The target was a dinitrogenase iron-molybdenum cofactor biosynthesis domain-containing protein from Pseudomonadota.

Target sequence: MRIAVASQNFRTVTPHAGKTRRFLIFEVATGAPAREAGRLDLPKELSIHEFRGEGPHPLDEVEAVIAGSAGEGFVRRMAARGIRAVATAETDPAEAAAALAAGRLRPAAPHDHDDEDGCCH

Starting nanobody, numbered sequentially rather than by an antibody scheme: EVQLVESGGGLVKPGGSLRLSCAASGFTVSRVMMFWFRQAPGKEREFVSAINKYGVTNYADSVKGRFTISRDNAKNSLYLQMNSLRAEDTAVYYCVTVINEGLEVIFYWGQGTLVTVSS

The predicted pose of the binder on its target:
């Protein structure tokens, strides 16, 4: 299972999934710790917030994206790509990825429809 | 090892056409996602088009219907057919790929080829 974790500093889970260009990529096998499989630093033009269209994107290889926060627009766009988007209070990216794969990741409180910069008008 | 060399840029009048080429070496174009980006003078770089390993394509709204991305696996090359060119298409055009190398996901950029659309 490949999981992307939004991480502006490549060390901690950071918020604003739609505007984030930097992700830690983890491979999580059943019953194993999360293994860092890559670091993705998207060009600005390929951030989900900036990227228009239904066509291919570098994040299409993952099954899920974890961030400290994610707006409804981001969640909807990820779901349209078959990607589960999850917000969490967990700050350790590897622990967040392992917990998600095990079905035990605690979601953050729902991030609203008002305060995020929704790409959807 | 990884190299991307663009060619085919030049001066063209509005309404004209150009075909850009990108010769790739050090990897196989049909196994990776390939992109065209551009940067106009004094402006930020912008996405133009992409094609994935399955041949699925994407285009910026500003070029949709006028530009066509394609590849030739035998020549290991990427192309951008640009039709109905406008002054705002004036830019340096970059061929780009993304490759996993160990623990890094690396974007490789060509040197760029200049397209000038002017009377």

All structures and outcomes described here were predicted rather than measured, and real binding may differ.

The first round introduced M33R in the binder's CDR1, where Met33 lay against the target's Pro56, His57 and Pro58. The change was predicted to strongly disfavor binding, so the starting design remained the incumbent, the best design so far. The variant could not be placed reliably on the target, possibly because this proline-rich patch offered little to compensate for burying a charge.

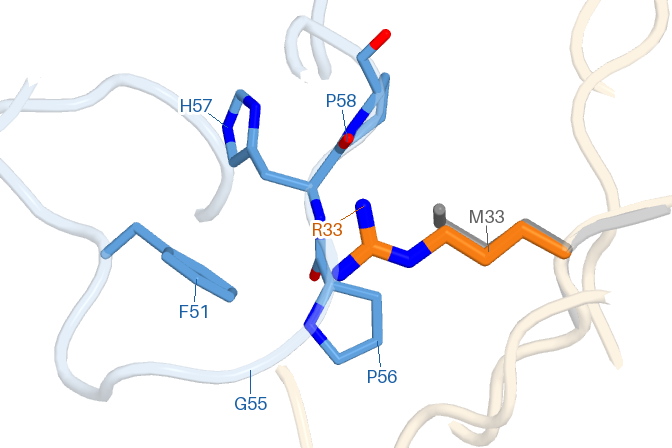
M33R laid onto the earlier design's pose, with the old side chain in gray, the new one in orange and target residues, including Pro56, His57 and Pro58, in blue. Dashes in these pictures mark polar contacts in a single prediction; the description keeps to bonds found in a majority of the models.

The second round tested N58A in CDR2, where Asn58 rested on the target's Gly55 and Pro56. Predicted binding improved, and the variant became the incumbent. Alanine kept both contacts, which suggested that a methyl group sufficed against this loop and avoided the cost of stripping water from an amide.

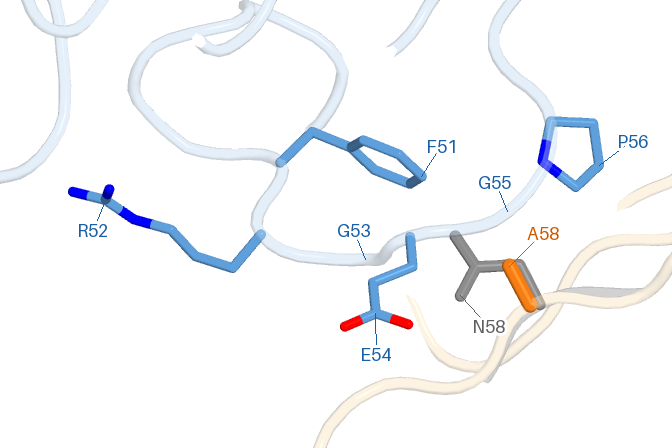
N58A beside the target loop from Phe51 to Pro56.

The third round made V98L at a CDR3 position with no persistent target contact. The model estimated that binding was essentially unchanged, and valine was retained. Leucine likewise formed no steady contact, so its extra carbon apparently added nothing to the interface.

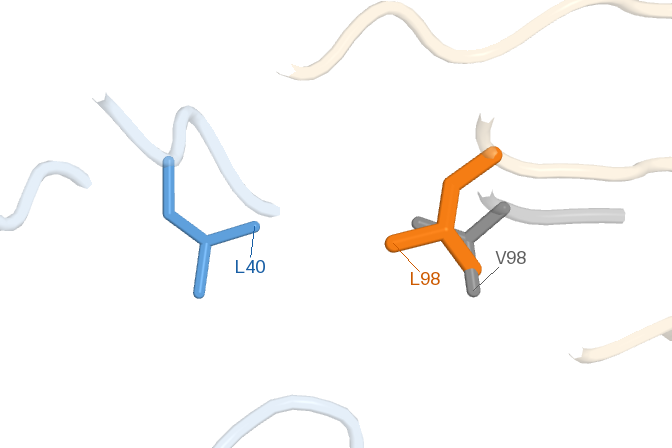
V98L with the target's Leu40.

The fourth round combined L103N and F107I in CDR3. Leu103 touched the target's Glu36 and Ala37 and shared a backbone hydrogen bond with its Arg39, while Phe107 covered the target's Leu40, Leu42, Pro43 and Leu46. The pair strongly disfavored binding in the prediction and was discarded. No dependable bound arrangement emerged. Both changes reduced nonpolar surface, a plausible cause, but their contributions could not be separated.

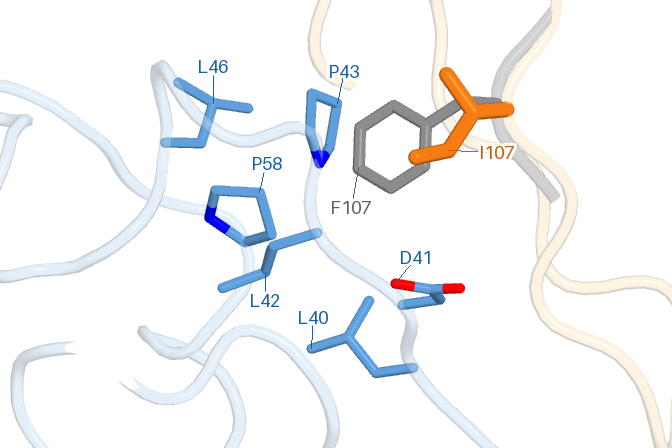
F107I laid onto the earlier design's pose, near the target's Leu40, Leu42, Pro43 and Leu46.

The fifth round paired M33L with E104D. The binder's Met33 contacted the target's Pro56, His57 and Pro58, whereas Glu104 in CDR3 only grazed the target's Arg39. Modelled binding held steady, and neither change was kept. Each replacement reproduced its predecessor's contacts. Set beside the arginine result, this suggested that position 33 needed hydrophobic character more than methionine itself.

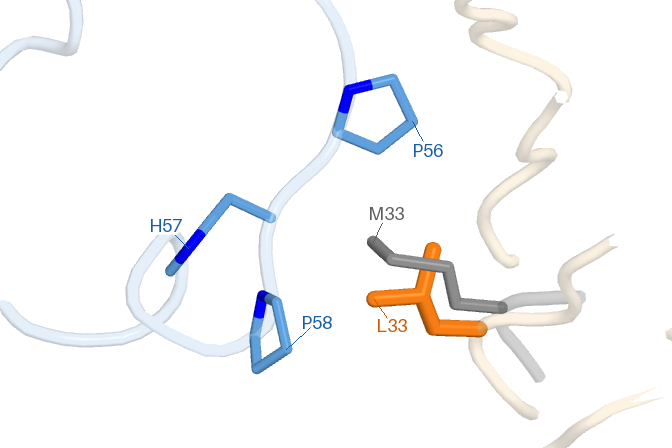
M33L with the target's Pro56, His57 and Pro58.

In the sixth round, A58Y replaced the binder alanine lying against the target's Gly55 and Pro56. The model estimated that this greatly diminished binding, and alanine stayed. The complex could not be modelled with confidence; an aromatic ring was probably too large to fit so close to the target's backbone.

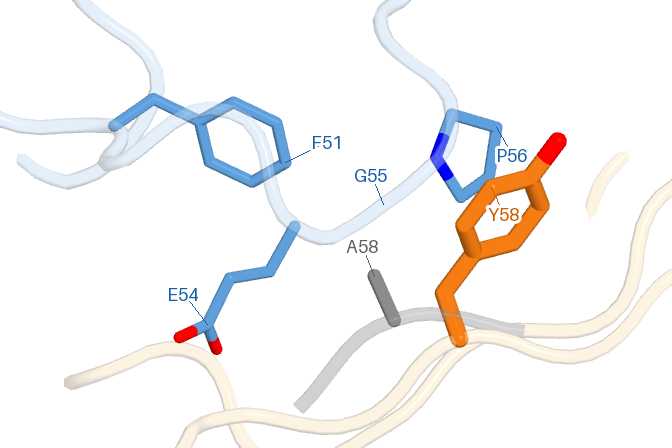
A58Y near the target's Phe51, Glu54, Gly55 and Pro56.

The seventh round examined F35Y in CDR1, where Phe35 met the target's Leu46 and Pro58. The change was computed to disfavor binding and was not adopted. The variant's position on the target was uncertain, but since tyrosine adds only a hydroxyl, the likely difficulty was accommodating that polar group among nonpolar neighbors.

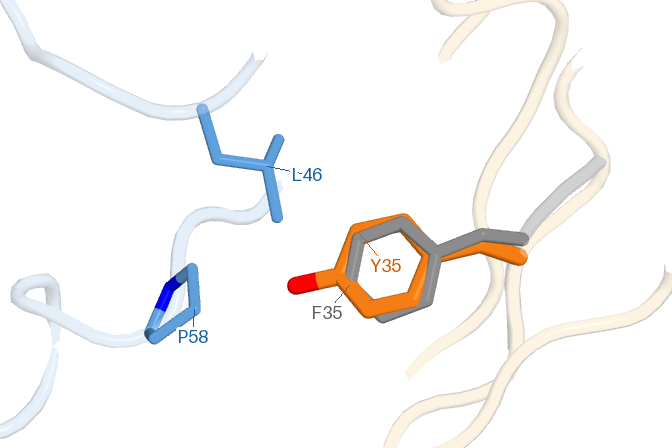
F35Y with the target's Leu46 and Pro58.

The eighth round joined F35V and F107W. Both binder phenylalanines touched the target's Leu46, the first also reaching its Pro58 and the second its Leu40, Leu42 and Pro43. Predicted binding deteriorated sharply, and the incumbent stood. No reliable complex was obtained. Valine may have left a cavity or tryptophan may have crowded the site, but neither was tested alone.

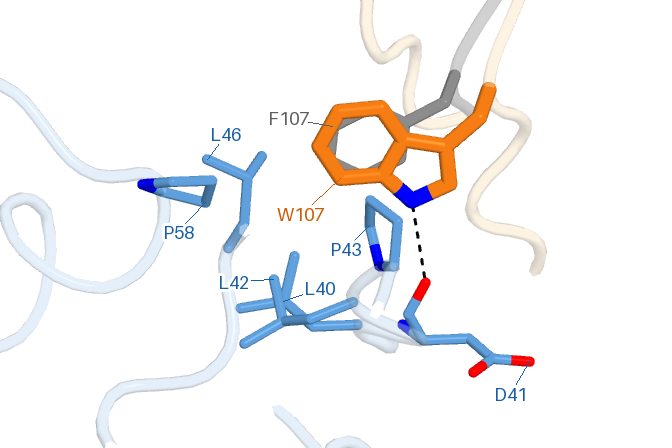
F107W near the target's Leu40, Leu42, Pro43 and Leu46.

The ninth round, A58S, returned to the binder alanine facing the target's Gly55 and Pro56. The model estimated little difference in binding, so alanine was retained. Serine made the same contacts, although the binder's Val56 no longer touched the target's Pro56. Small size thus seemed to matter more than polarity at binder position 58.

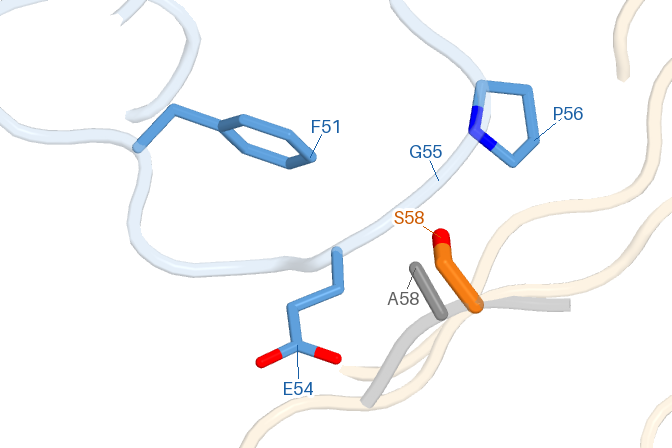
A58S beside the target's Glu54, Gly55 and Pro56.

The tenth round applied L103Y to the binder leucine that contacted the target's Glu36 and Ala37 and paired with the backbone of its Arg39. The change was predicted to disfavor binding and was set aside. Tyrosine preserved the hydrogen bond and the Glu36 contact but lost Ala37, perhaps because a flat ring fitted that small residue less closely than a branched chain did.

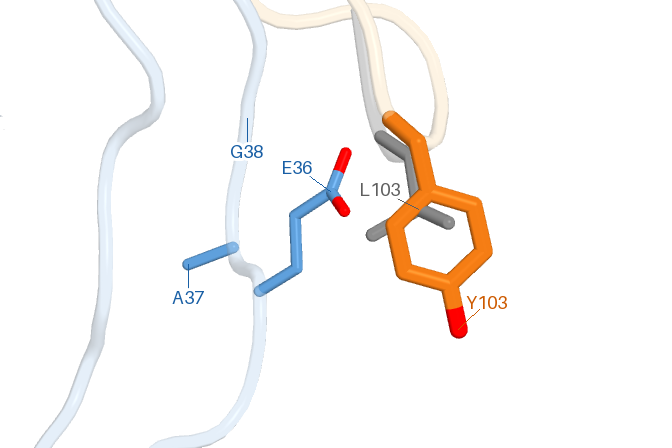
L103Y with the target's Glu36, Ala37 and Gly38.

The eleventh round introduced V105Y in CDR3, where Val105 lay on the target's Arg39 and Leu40 and formed a backbone hydrogen bond with the former. Computed binding improved greatly, making this variant the incumbent. Tyrosine retained those interactions, reached the target's Ile25 and Gly38, and hydrogen-bonded to its Arg2. The binder's Asn100 also gained a hydrogen bond to the backbone of the target's Ala37. The larger side chain probably covered strand surface that valine had left exposed.

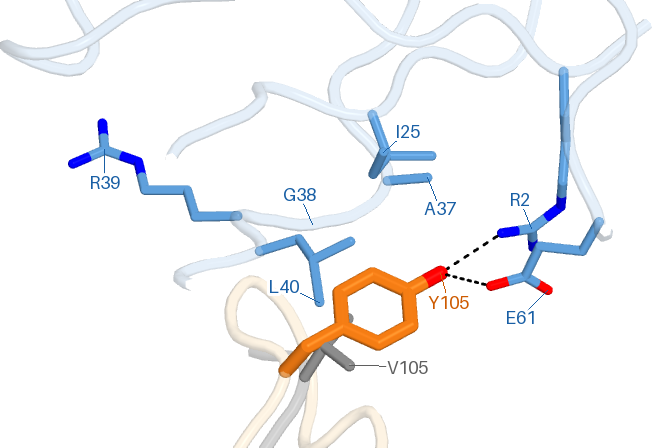
V105Y near the target's Arg2, Ile25, Gly38, Arg39 and Leu40.

The twelfth round combined G102P and F107L in CDR3. Gly102 merely brushed the target's Ala37, while Phe107 occupied the nonpolar patch around the target's Leu42, Pro43 and Leu46. The model estimated that the pair severely diminished binding, and both were dropped. It found no convincing placement for the variant. Proline could have distorted the binder loop, leucine could have underfilled the patch, or both.

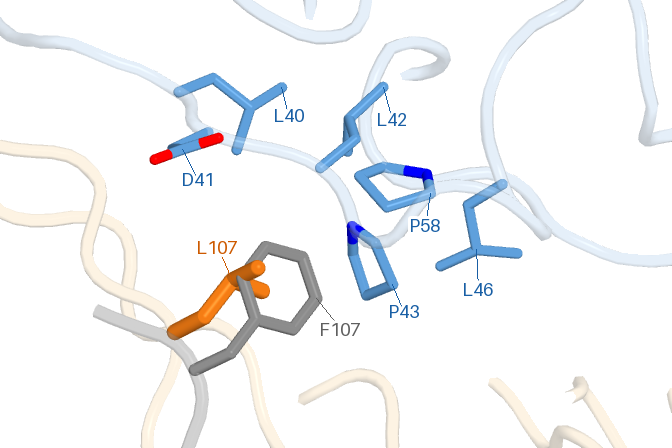
F107L with the target's Leu40, Leu42, Pro43 and Leu46.

In the thirteenth round, Y105A replaced the binder tyrosine that contacted the target's Arg2, Ile25 and Gly38 through Leu40. The change strongly disfavored predicted binding, so tyrosine remained. Alanine kept only the backbone bond to the target's Arg39 and contact with its Leu40, and the binder's Asn100 lost its bond to the target's Ala37. Backbone pairing apparently could not make up for the missing side chain.

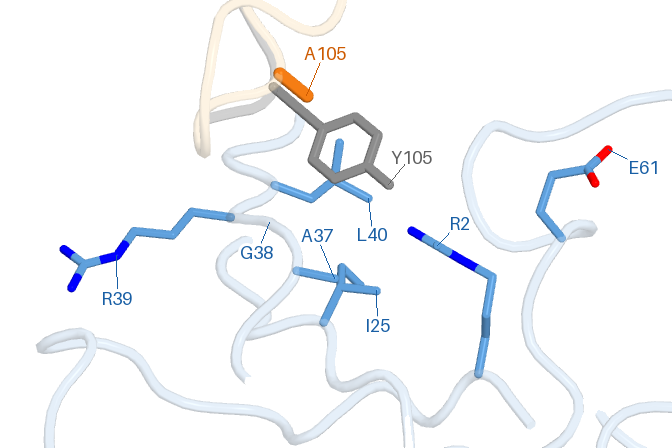
Y105A near the target's Arg2, Ile25 and Ala37 through Leu40.

The fourteenth round tested F35W at the binder phenylalanine adjoining the target's Leu46 and Pro58. Modelled binding deteriorated relative to the incumbent, which was kept. Tryptophan touched both residues, but the binder's Ala58 lost contact with the target's Pro56, suggesting that the larger ring disturbed the neighboring fit.

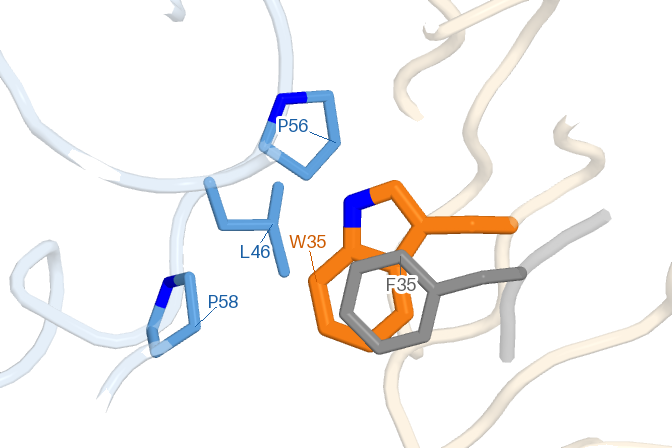
F35W with the target's Leu46, Pro56 and Pro58.

The fifteenth round paired F35Y with A58Q, altering the binder residues that faced, respectively, the target's Leu46 and Pro58 and its Gly55 and Pro56. The model estimated a large loss of binding, and neither change was carried forward. Tyr35 made only glancing contacts, while Gln58 kept alanine's partners and added packing and a hydrogen bond at the target's Glu54, the bond going to its backbone. The binder's Ala50 and Phe107 gained contact with the target's Pro56 and Pro58, respectively, and the binder's Val56 lost its contact. The additions apparently did not offset poorer packing at position 35, although glutamine's size may also have contributed.

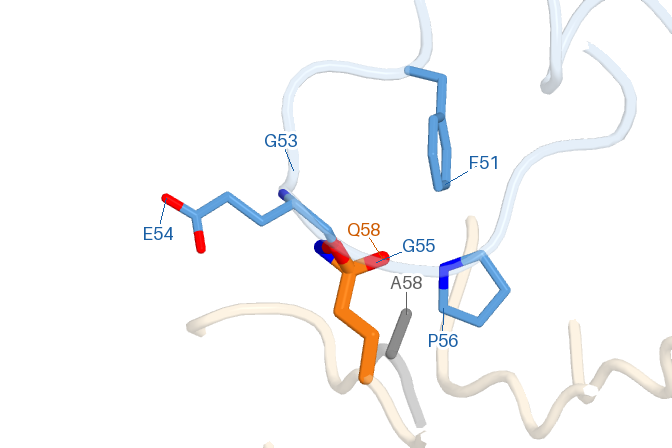
A58Q beside the target's Phe51 and Gly53 through Pro56.

The sixteenth round combined V56E in CDR2 with N100Q in CDR3. Val56 rested on the target's Pro56, and Asn100 hydrogen-bonded to the backbone of the target's Ala37. Together the changes were predicted to favor binding, and both entered the incumbent. Each new residue kept the existing interaction, while the binder's Tyr105 lost contact with the target's Ile25. The contacts did not explain the gain, and neither change could be credited individually.

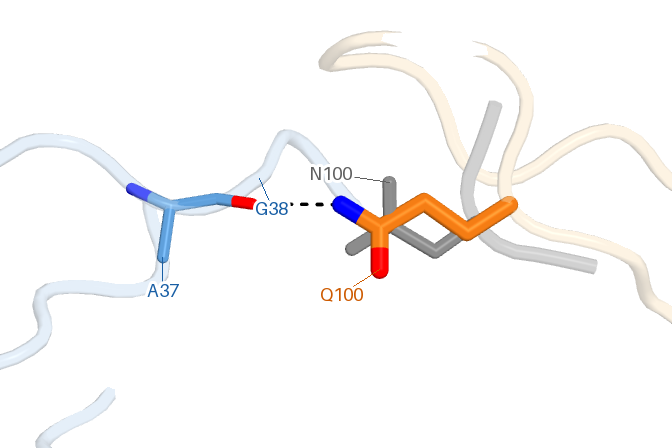
N100Q with the target's Ala37 and Gly38.

The seventeenth round made Y105Q, where the binder's tyrosine now lay along the target's Gly38, Arg39 and Leu40, still bonded to the Arg39 backbone. Predicted binding deteriorated, and tyrosine was retained. Glutamine preserved the backbone bond and the packing on Arg39 and Leu40 but lost Gly38. As with valine and alanine, this pointed to the value of a broad ring over a glycine, which leaves the strand's backbone exposed.

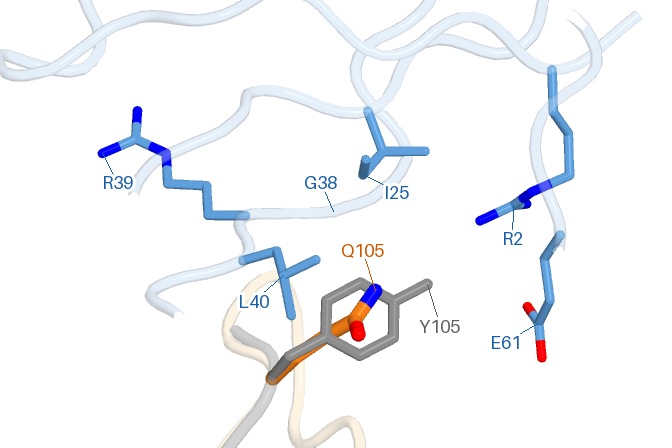
Y105Q near the target's Gly38, Arg39 and Leu40.

The best design overall came from the sixteenth round. It carried V56E, N58A, N100Q and V105Y, had a confidently modelled interface, and was predicted to bind far better than the starting nanobody.

Final sequence: EVQLVESGGGLVKPGGSLRLSCAASGFTVSRVMMFWFRQAPGKEREFVSAINKYGETAYADSVKGRFTISRDNAKNSLYLQMNSLRAEDTAVYYCVTVIQEGLEYIFYWGQGTLVTVSS

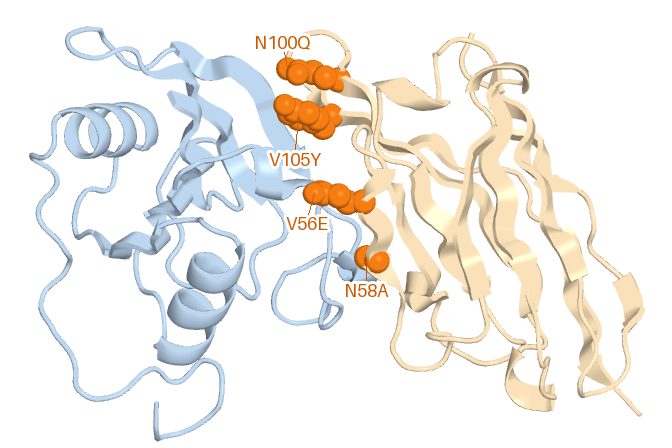
The final complex, with the target in pale blue, the binder in pale orange and the side chains introduced by V56E, N58A, N100Q and V105Y as orange spheres.

Taken together, the predictions favored a binder whose CDR3 paired with the backbone of the target's Arg39 through positions 103 and 105. Tyrosine at 105 gave the clearest gain, and leucine was preferred to tyrosine at 103. Around the target's Leu46, the model favored the binder's Phe35 and Phe107, although the latter was only ever replaced alongside another change. The target's Gly55 to Pro58 segment suited methionine or leucine at binder position 33 and alanine or serine at binder position 58. The binder's Glu56 and Gln100 were supported only as a pair. Its framework supplied further, untested contacts: packing by Phe37, Phe47 and Trp109, and salt bridges from Glu44 and Arg45 to the target's Lys44 and Glu45, respectively. In the binder, the predictions argued against arginine at 33, a hydroxyl or larger ring at 35, bulk at 58, and removal of the aromatic ring at 105.